# Tuning a Minibinder Against an Aspergillus EthD Domain Protein

The target is an EthD domain-containing protein from Aspergillus, possibly a single domain of it. Its site comprises the face and edge of a beta sheet, with a neighbouring helix and loops.

Target sequence: MKVNLTLKRAPSADDIAFLYESLKAIHPDVKETFREGLSISFAAPTTDVQEFGDLFRSWLDSPDSIMEGYAMVSDI

Starting minibinder: SLEELERELRRLAERYGESFERLVERVLRQLREEEGEGKRREVLIFYRYRDEKGERELPFPFEYYSSPQ

Co-folded model of the target and the binder:
């Protein structure tokens, strides 16, 4: 599974820490694969795709989150 | 096909701006790197756009097949 995020603004150190902690709670092997400007990407084994989707959807729906959108690329 | 998906996503990016375009560029790069692996892919895009005219949501599940080698 690969995940791409687009952000409203540059993330703070606290935003990054929260993001990683949340991702690692779902899957400990998640790895950052790209970060440039307002784009961040991750890769993880595809065992808990639904949990990642639920997490990202809740962030997208939150008015206080820095997330503006996300895309997941997964095997089916 | 990847070409059809790229045309659709780039057409949408013209409407929805830089944030959506950044997502599209990452997705397309990832799909092109894996072209020819013979795997089925699902691309799921969720994007919420806000401007002075209102809020728009773009929740698209896309399916893509790479060609076998």
């Amino acid at each position: 599974m690969k995940v791409n995020l687009t952000l409203k603004r540059a993330p703070s150190a606290d935003d990054i820490a929260f993001l990683y902690e949340s991702l690692k709670a779902i899957h400990p092997d998640v790895k950052e694969t790209f970060r440039e400007g307002l784009s961040i990407s991750f890769a993880a084994p595809t065992t808990d795709v639904q949990e990642f989707g639920d997490l990202f959807r809740s962030w997208l729906d939150s008015p206080d989150s820095i997330m503006e959108g996300y895309a997941m690329v997964s095997d089916i | 096909s990847l070409e059809e998906l790229e045309r659709e996503l780039r057409r949408l990016a013209e409407r929805y701006g830089e944030s959506f375009e950044r997502l599209v560029e990452r997705v397309l790069r990832q799909l092109r790197e894996e072209e020819g692996e013979g795997k089925r892919r699902e691309v799921l895009i969720f994007y919420r756009y806000r401007d002075e005219k209102g809020e728009r949501e773009l929740p698209f599940p896309f399916e893509y097949y790479s060609s076998p080698q």

The 69-residue binder lays its second helix across the sheet and pairs its first strand with the sheet's edge. All structures and binding effects here are computed, and only experiments could confirm them. Each variant is made from, and compared with, the best design so far, called the baseline.

## 1. Leu23 to Trp, Glu42 to Gln

These mutations are flagged for a predicted affinity loss. Leu23, in the binder's helix, rests against target residues 4–6 and 69–71. Tryptophan keeps much of that contact, but binder Ser19 loses its hydrogen bonds to target Thr6 and Glu68, suggesting crowding. On the strand, Gln42 gives up packing against target Ile76.

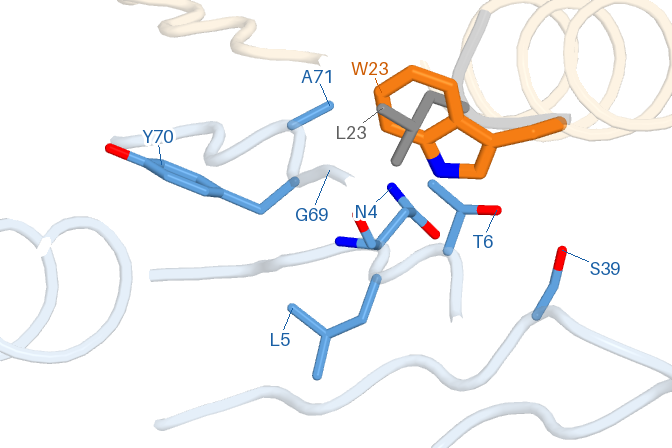
Leu23 (gray) to Trp (orange), with target residues including Asn4, Thr6 and Tyr70 in blue. The close-ups each come from a single predicted structure, whose polar contacts are dashed; some don't hold up in repeat predictions, and the text doesn't count them.

## 2. Glu34 to Pro, Tyr47 to Asn

The computed verdict is greatly reduced binding. In the baseline, binder Glu34 forms a salt bridge with target Lys2, and Tyr47 lies against target Glu68. The variant cannot be placed reliably, but proline removes the charge and may disrupt the helix, while asparagine offers less packing surface.

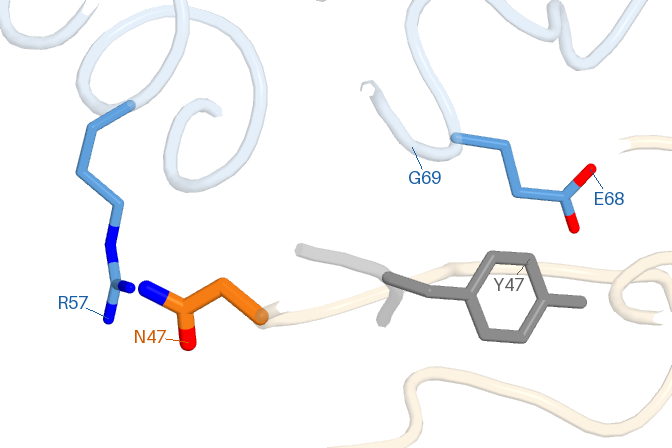
Tyr47 to Asn, overlaid on the baseline pose near target Arg57, Glu68 and Gly69.

## 3. Gln30 to Asn, Arg41 to Ile

This pair seems to help predicted binding. The shorter Asn30 keeps the helix's contact with target Lys2 and hydrogen bond to Asn4, and adds packing against Val73. Binder Glu33 gains a salt bridge to target Lys2. Ile41 only grazes the target strand, where arginine met Ser74. A snugger helix may explain the gain, and both mutations enter the baseline.

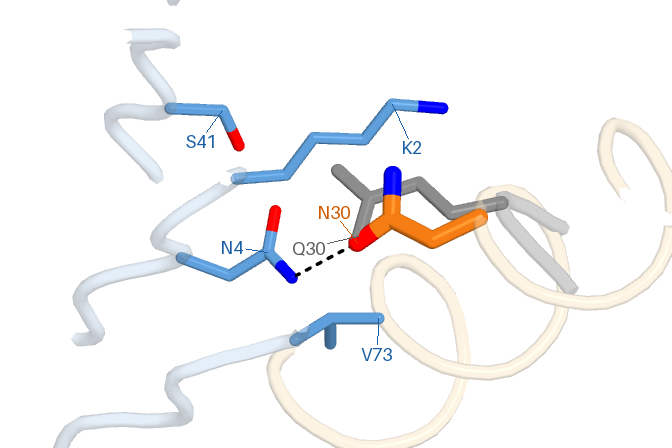
Gln30 to Asn beside target Lys2, Asn4 and Val73.

## 4. Arg26 to Gln, Arg40 to Asn

The modelled interface is plausibly much less stable. On the helix, Gln26 touches target Ser39 in place of Phe34, and binder Arg22 loses its hydrogen bond to target Thr6. Asn40 keeps the backbone bond to target Ile76 but not the packing. Arginine's reach may matter at either position.

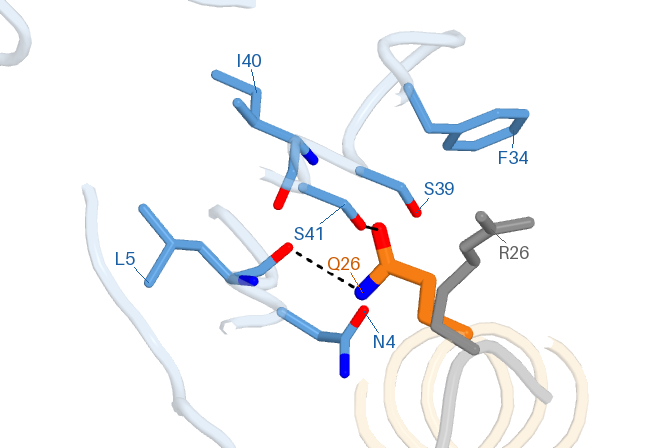
Arg26 to Gln near target Asn4, Phe34 and Ser39.

## 5. Arg22 to Gln, Asn30 to Ala

The prediction flags a possible large affinity loss. Gln22 trades arginine's hydrogen bond to target Thr6 and contact with Leu38 for contact with Ser39. Ala30 still meets target Val73 but no longer bonds to Asn4 or touches Lys2. The helix probably depends on these polar anchors.

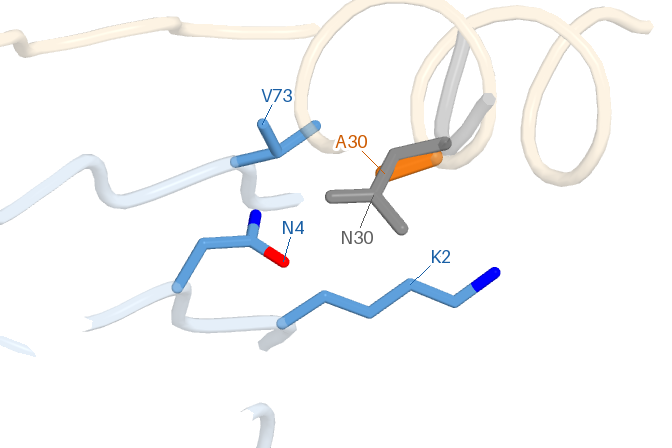
Asn30 to Ala beside target Lys2, Asn4 and Val73.

## 6. Leu44 to Asn, Phe46 to Met

The verdict is improved predicted binding. Both strand positions keep their backbone hydrogen bonds, to target Met72 and Tyr70 respectively. Asn44 gives up leucine's packing against target Met72, while Met46 retains contact with target Tyr70 and also reaches Leu60. Flexible methionine may fit better between the target's strand and helix. Both mutations are carried forward.

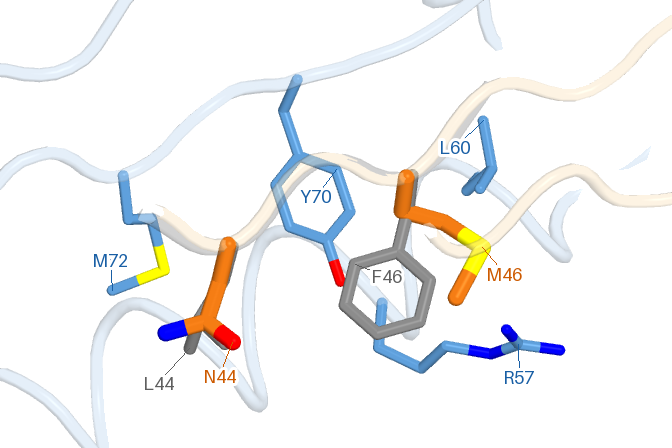
Leu44 to Asn and Phe46 to Met near target Leu60, Tyr70 and Met72.

## 7. Asn30 to Lys, Leu31 to Phe

These helix mutations seem to hurt predicted binding badly. No dependable pose emerges. Lysine replaces the amide bonded to target Asn4 and may repel target Lys2. Phenylalanine adds bulk where binder Leu31 only brushes target Val73.

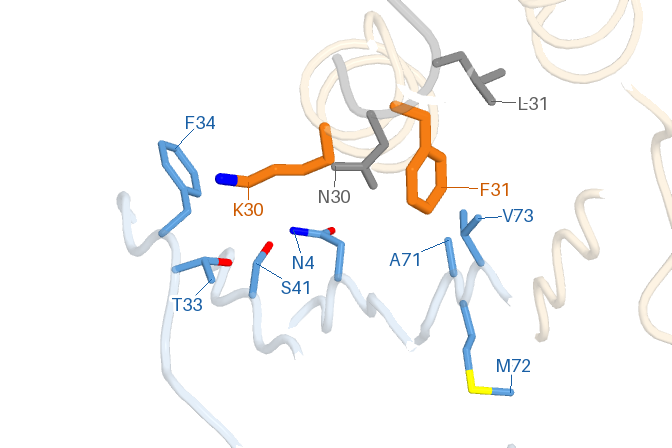
Asn30 to Lys and Leu31 to Phe with target Asn4, Phe34 and Val73.

## 8. Leu23 to Phe, Glu42 to Thr

The computed interface is plausibly less stable. Phe23 loses contact with target Leu5 and Gly69, and Thr42 no longer packs against target Ile76. Binder Val27 and Leu31 gain packing, but Ser19 again loses its hydrogen bonds. As in variant 1, an aromatic ring may seat the helix less well.

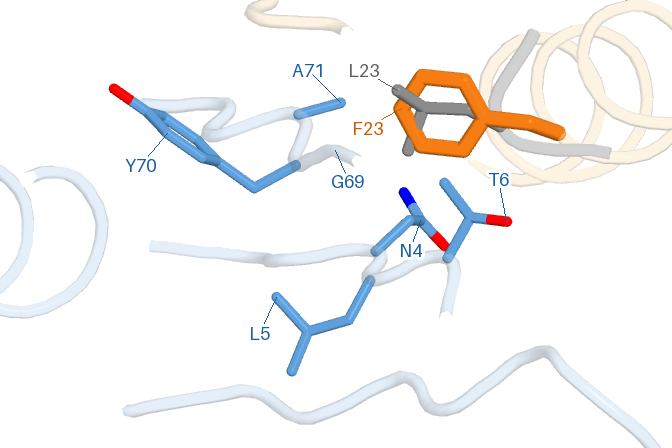
Leu23 to Phe among target Leu5, Thr6, Gly69 and Ala71.

## 9. Leu23 to Glu, Met46 to Gln

Here the flag is a large predicted drop in affinity. The binder's placement is uncertain, but burying a charge in leucine's place on the target sheet is probably costly. Glutamine also puts a polar group where methionine meets target Leu60 and Tyr70.

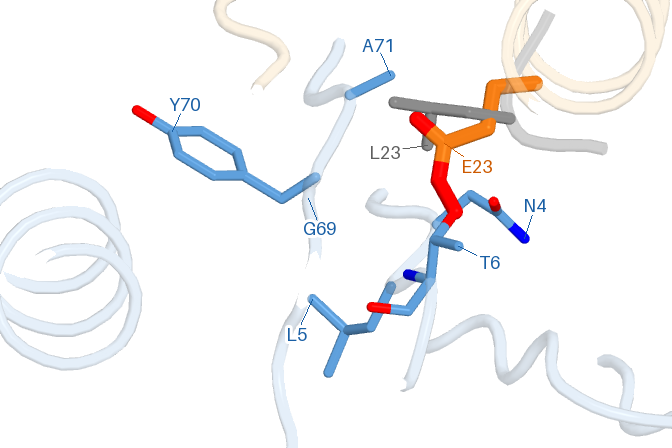
Leu23 to Glu with target Asn4, Thr6, Tyr70 and Ala71.

## 10. Tyr47 to Phe, Glu57 to Gln

The modelled verdict is improved binding. Glu57, on the binder's second strand, pairs with target Arg57 but sits near the negative Asp61. Neutral glutamine gives up the salt bridge, hydrogen-bonds to target Asp61 and packs against Leu60, probably relieving repulsion. Phe47 largely loses tyrosine's packing against target Thr6 and Glu68, while binder Arg48 gains contact with Glu68 and a hydrogen bond to the target's Met67 backbone. Both mutations join the baseline.

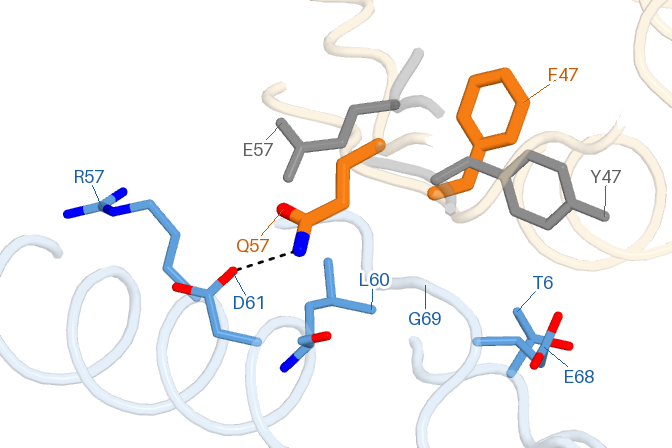
Tyr47 to Phe and Glu57 to Gln near target Arg57, Leu60, Asp61 and Glu68.

## 11. Glu34 to Met, Gln57 to Pro

This pair appears to weaken computed binding sharply. Met34 touches target Val73 but forfeits the salt bridge to Lys2. Pro57 loses hold of target Leu60 and Asp61, and binder Arg48 sheds its newly gained contacts, perhaps because proline distorts the second strand.

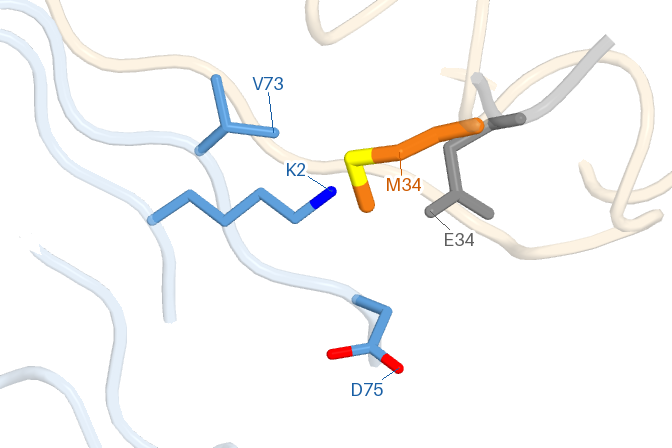
Glu34 to Met near target Lys2, Val73 and Asp75.

## 12. Asn30 to Ser, Arg48 to Phe

The interface is expected to be far less stable. Binder Arg48 hydrogen-bonds to the backbones of target Leu60 and Met67 and forms a salt bridge with Glu68, and a phenylalanine side chain can do neither. Ser30 may fall short of target Asn4, though the variant's pose is unresolved.

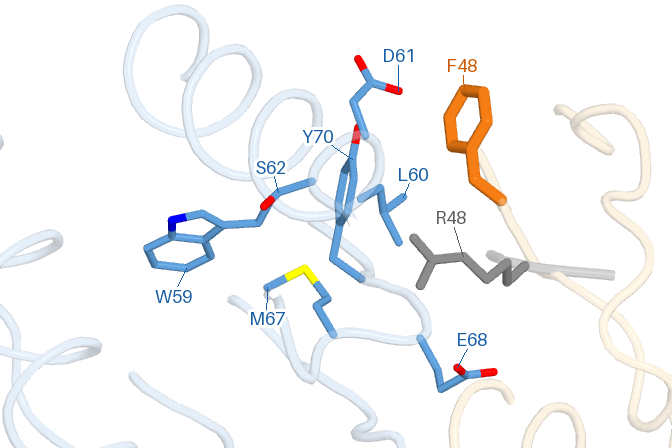
Arg48 to Phe, overlaid on the baseline pose near target Leu60, Met67 and Glu68.

## 13. Arg26 to Asn, Val43 to Ala

The calculation flags a possible steep loss of affinity. Asn26 still meets target Asn4 but misses Phe34, and on the strand Ala43 scarcely reaches target Val73, where valine fits closely. Both side chains may simply be too short.

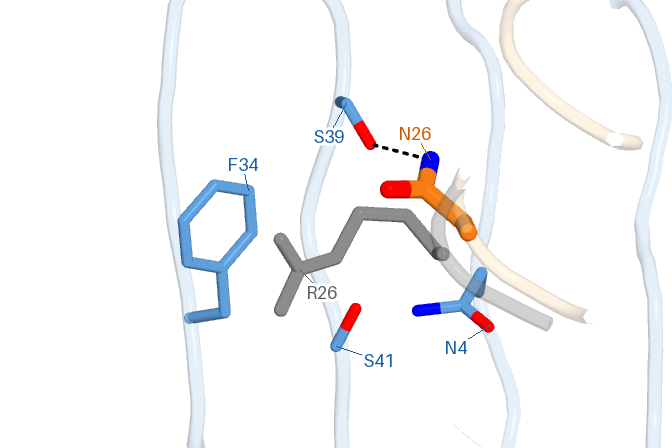
Arg26 to Asn beside target Asn4, Phe34 and Ser41.

## 14. Leu23 to Trp, Arg50 to Asn

The predicted verdict is much weaker binding. Asparagine cannot keep the strand's salt bridge from Arg50 to target Glu68, and tryptophan may again crowd the sheet. With no reliable pose, the contacts cannot show which matters more.

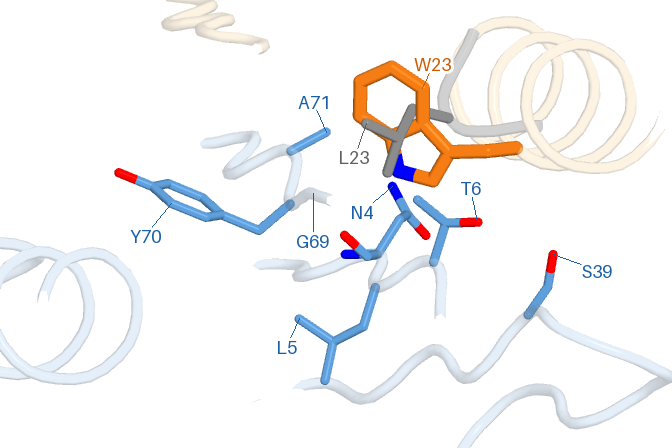
Leu23 to Trp, overlaid on the baseline pose near target Asn4, Thr6 and Tyr70.

## 15. Glu34 to Tyr, Phe47 to Tyr

These mutations seem to hurt modelled binding severely. Tyr34 lies against target Lys2 and Val73 without a salt bridge, and Tyr47 finds no lasting contact. The binder shifts, separating its Arg22 from target Thr6 and Leu38, and its Leu23 from target Asn4. The lost charge pair may help position the helix.

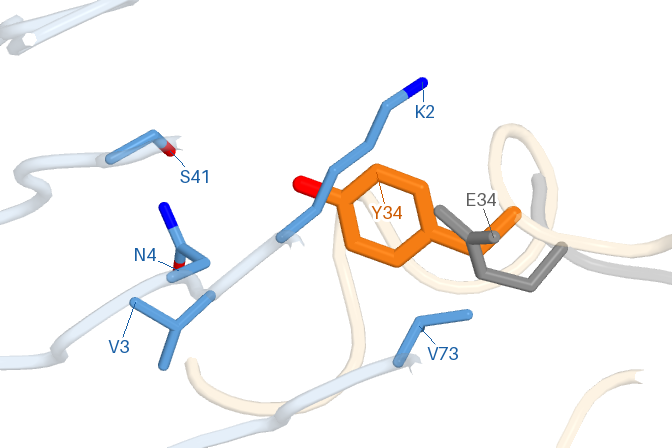
Glu34 to Tyr near target Lys2 and Val73, with the baseline binder overlaid on the new pose.

## 16. Arg26 to Lys, Arg40 to Asp

The predicted interface is plausibly far less stable. No trustworthy pose results. Lys26 keeps the charge but lacks arginine's flat end group, which may suit target Phe34. Asp40 shortens a side chain that rests against target Ile76 and could be repelled by target Asp75.

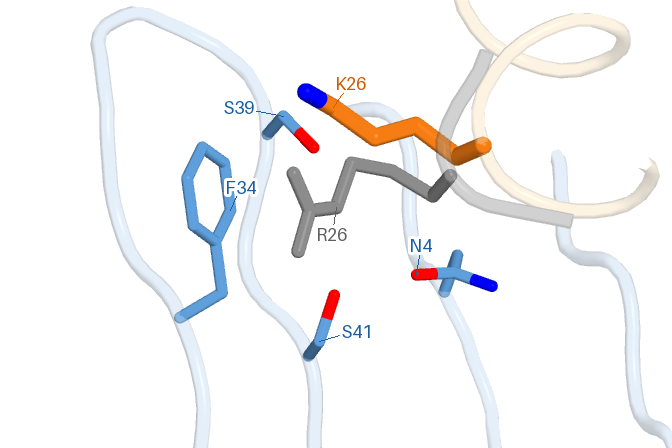
Arg26 to Lys with target Asn4, Phe34 and Ser39.

## What the target wants

The best design is variant 10, predicted to bind far better than the start, with a confidently modelled interface. It carries Gln30 to Asn, Arg41 to Ile, Leu44 to Asn, Phe46 to Met, Tyr47 to Phe and Glu57 to Gln.

Final sequence: SLEELERELRRLAERYGESFERLVERVLRNLREEEGEGKRIEVNIMFRYRDEKGERQLPFPFEYYSSPQ

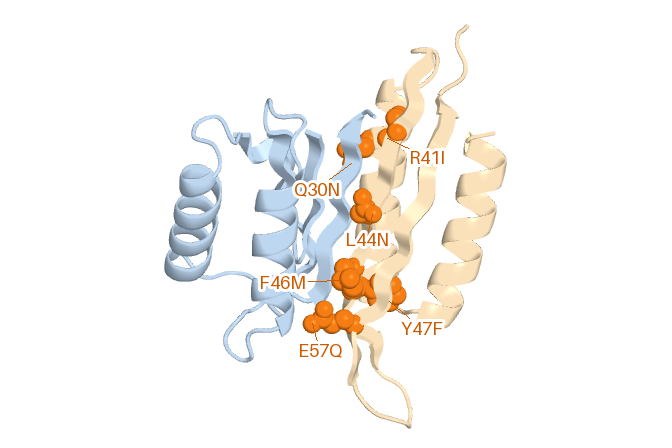
The final complex, with the target pale blue, the binder pale orange and mutated side chains as orange spheres.

Because the mutations come in pairs, single-position preferences are inferences. On the binder's helix, the predictions favor leucine at 23 against the sheet, arginines at 22 and 26 reaching target Thr6 and Phe34, a short amide at 30 for target Asn4, and glutamate at 34 opposite target Lys2.

On the binder's strands, they favor backbone pairing along the sheet's edge, supported by valine at 43 and flexible, nonpolar methionine at 46. Arginines at 48 and 50 complement target Glu68, and a neutral amide at 57 suits target Asp61. They argue against aromatic bulk or charge at 23, replacing the arginines at 22, 26, 40, 48 or 50, removing the acid at 34, and placing proline in the contacting helix or second strand.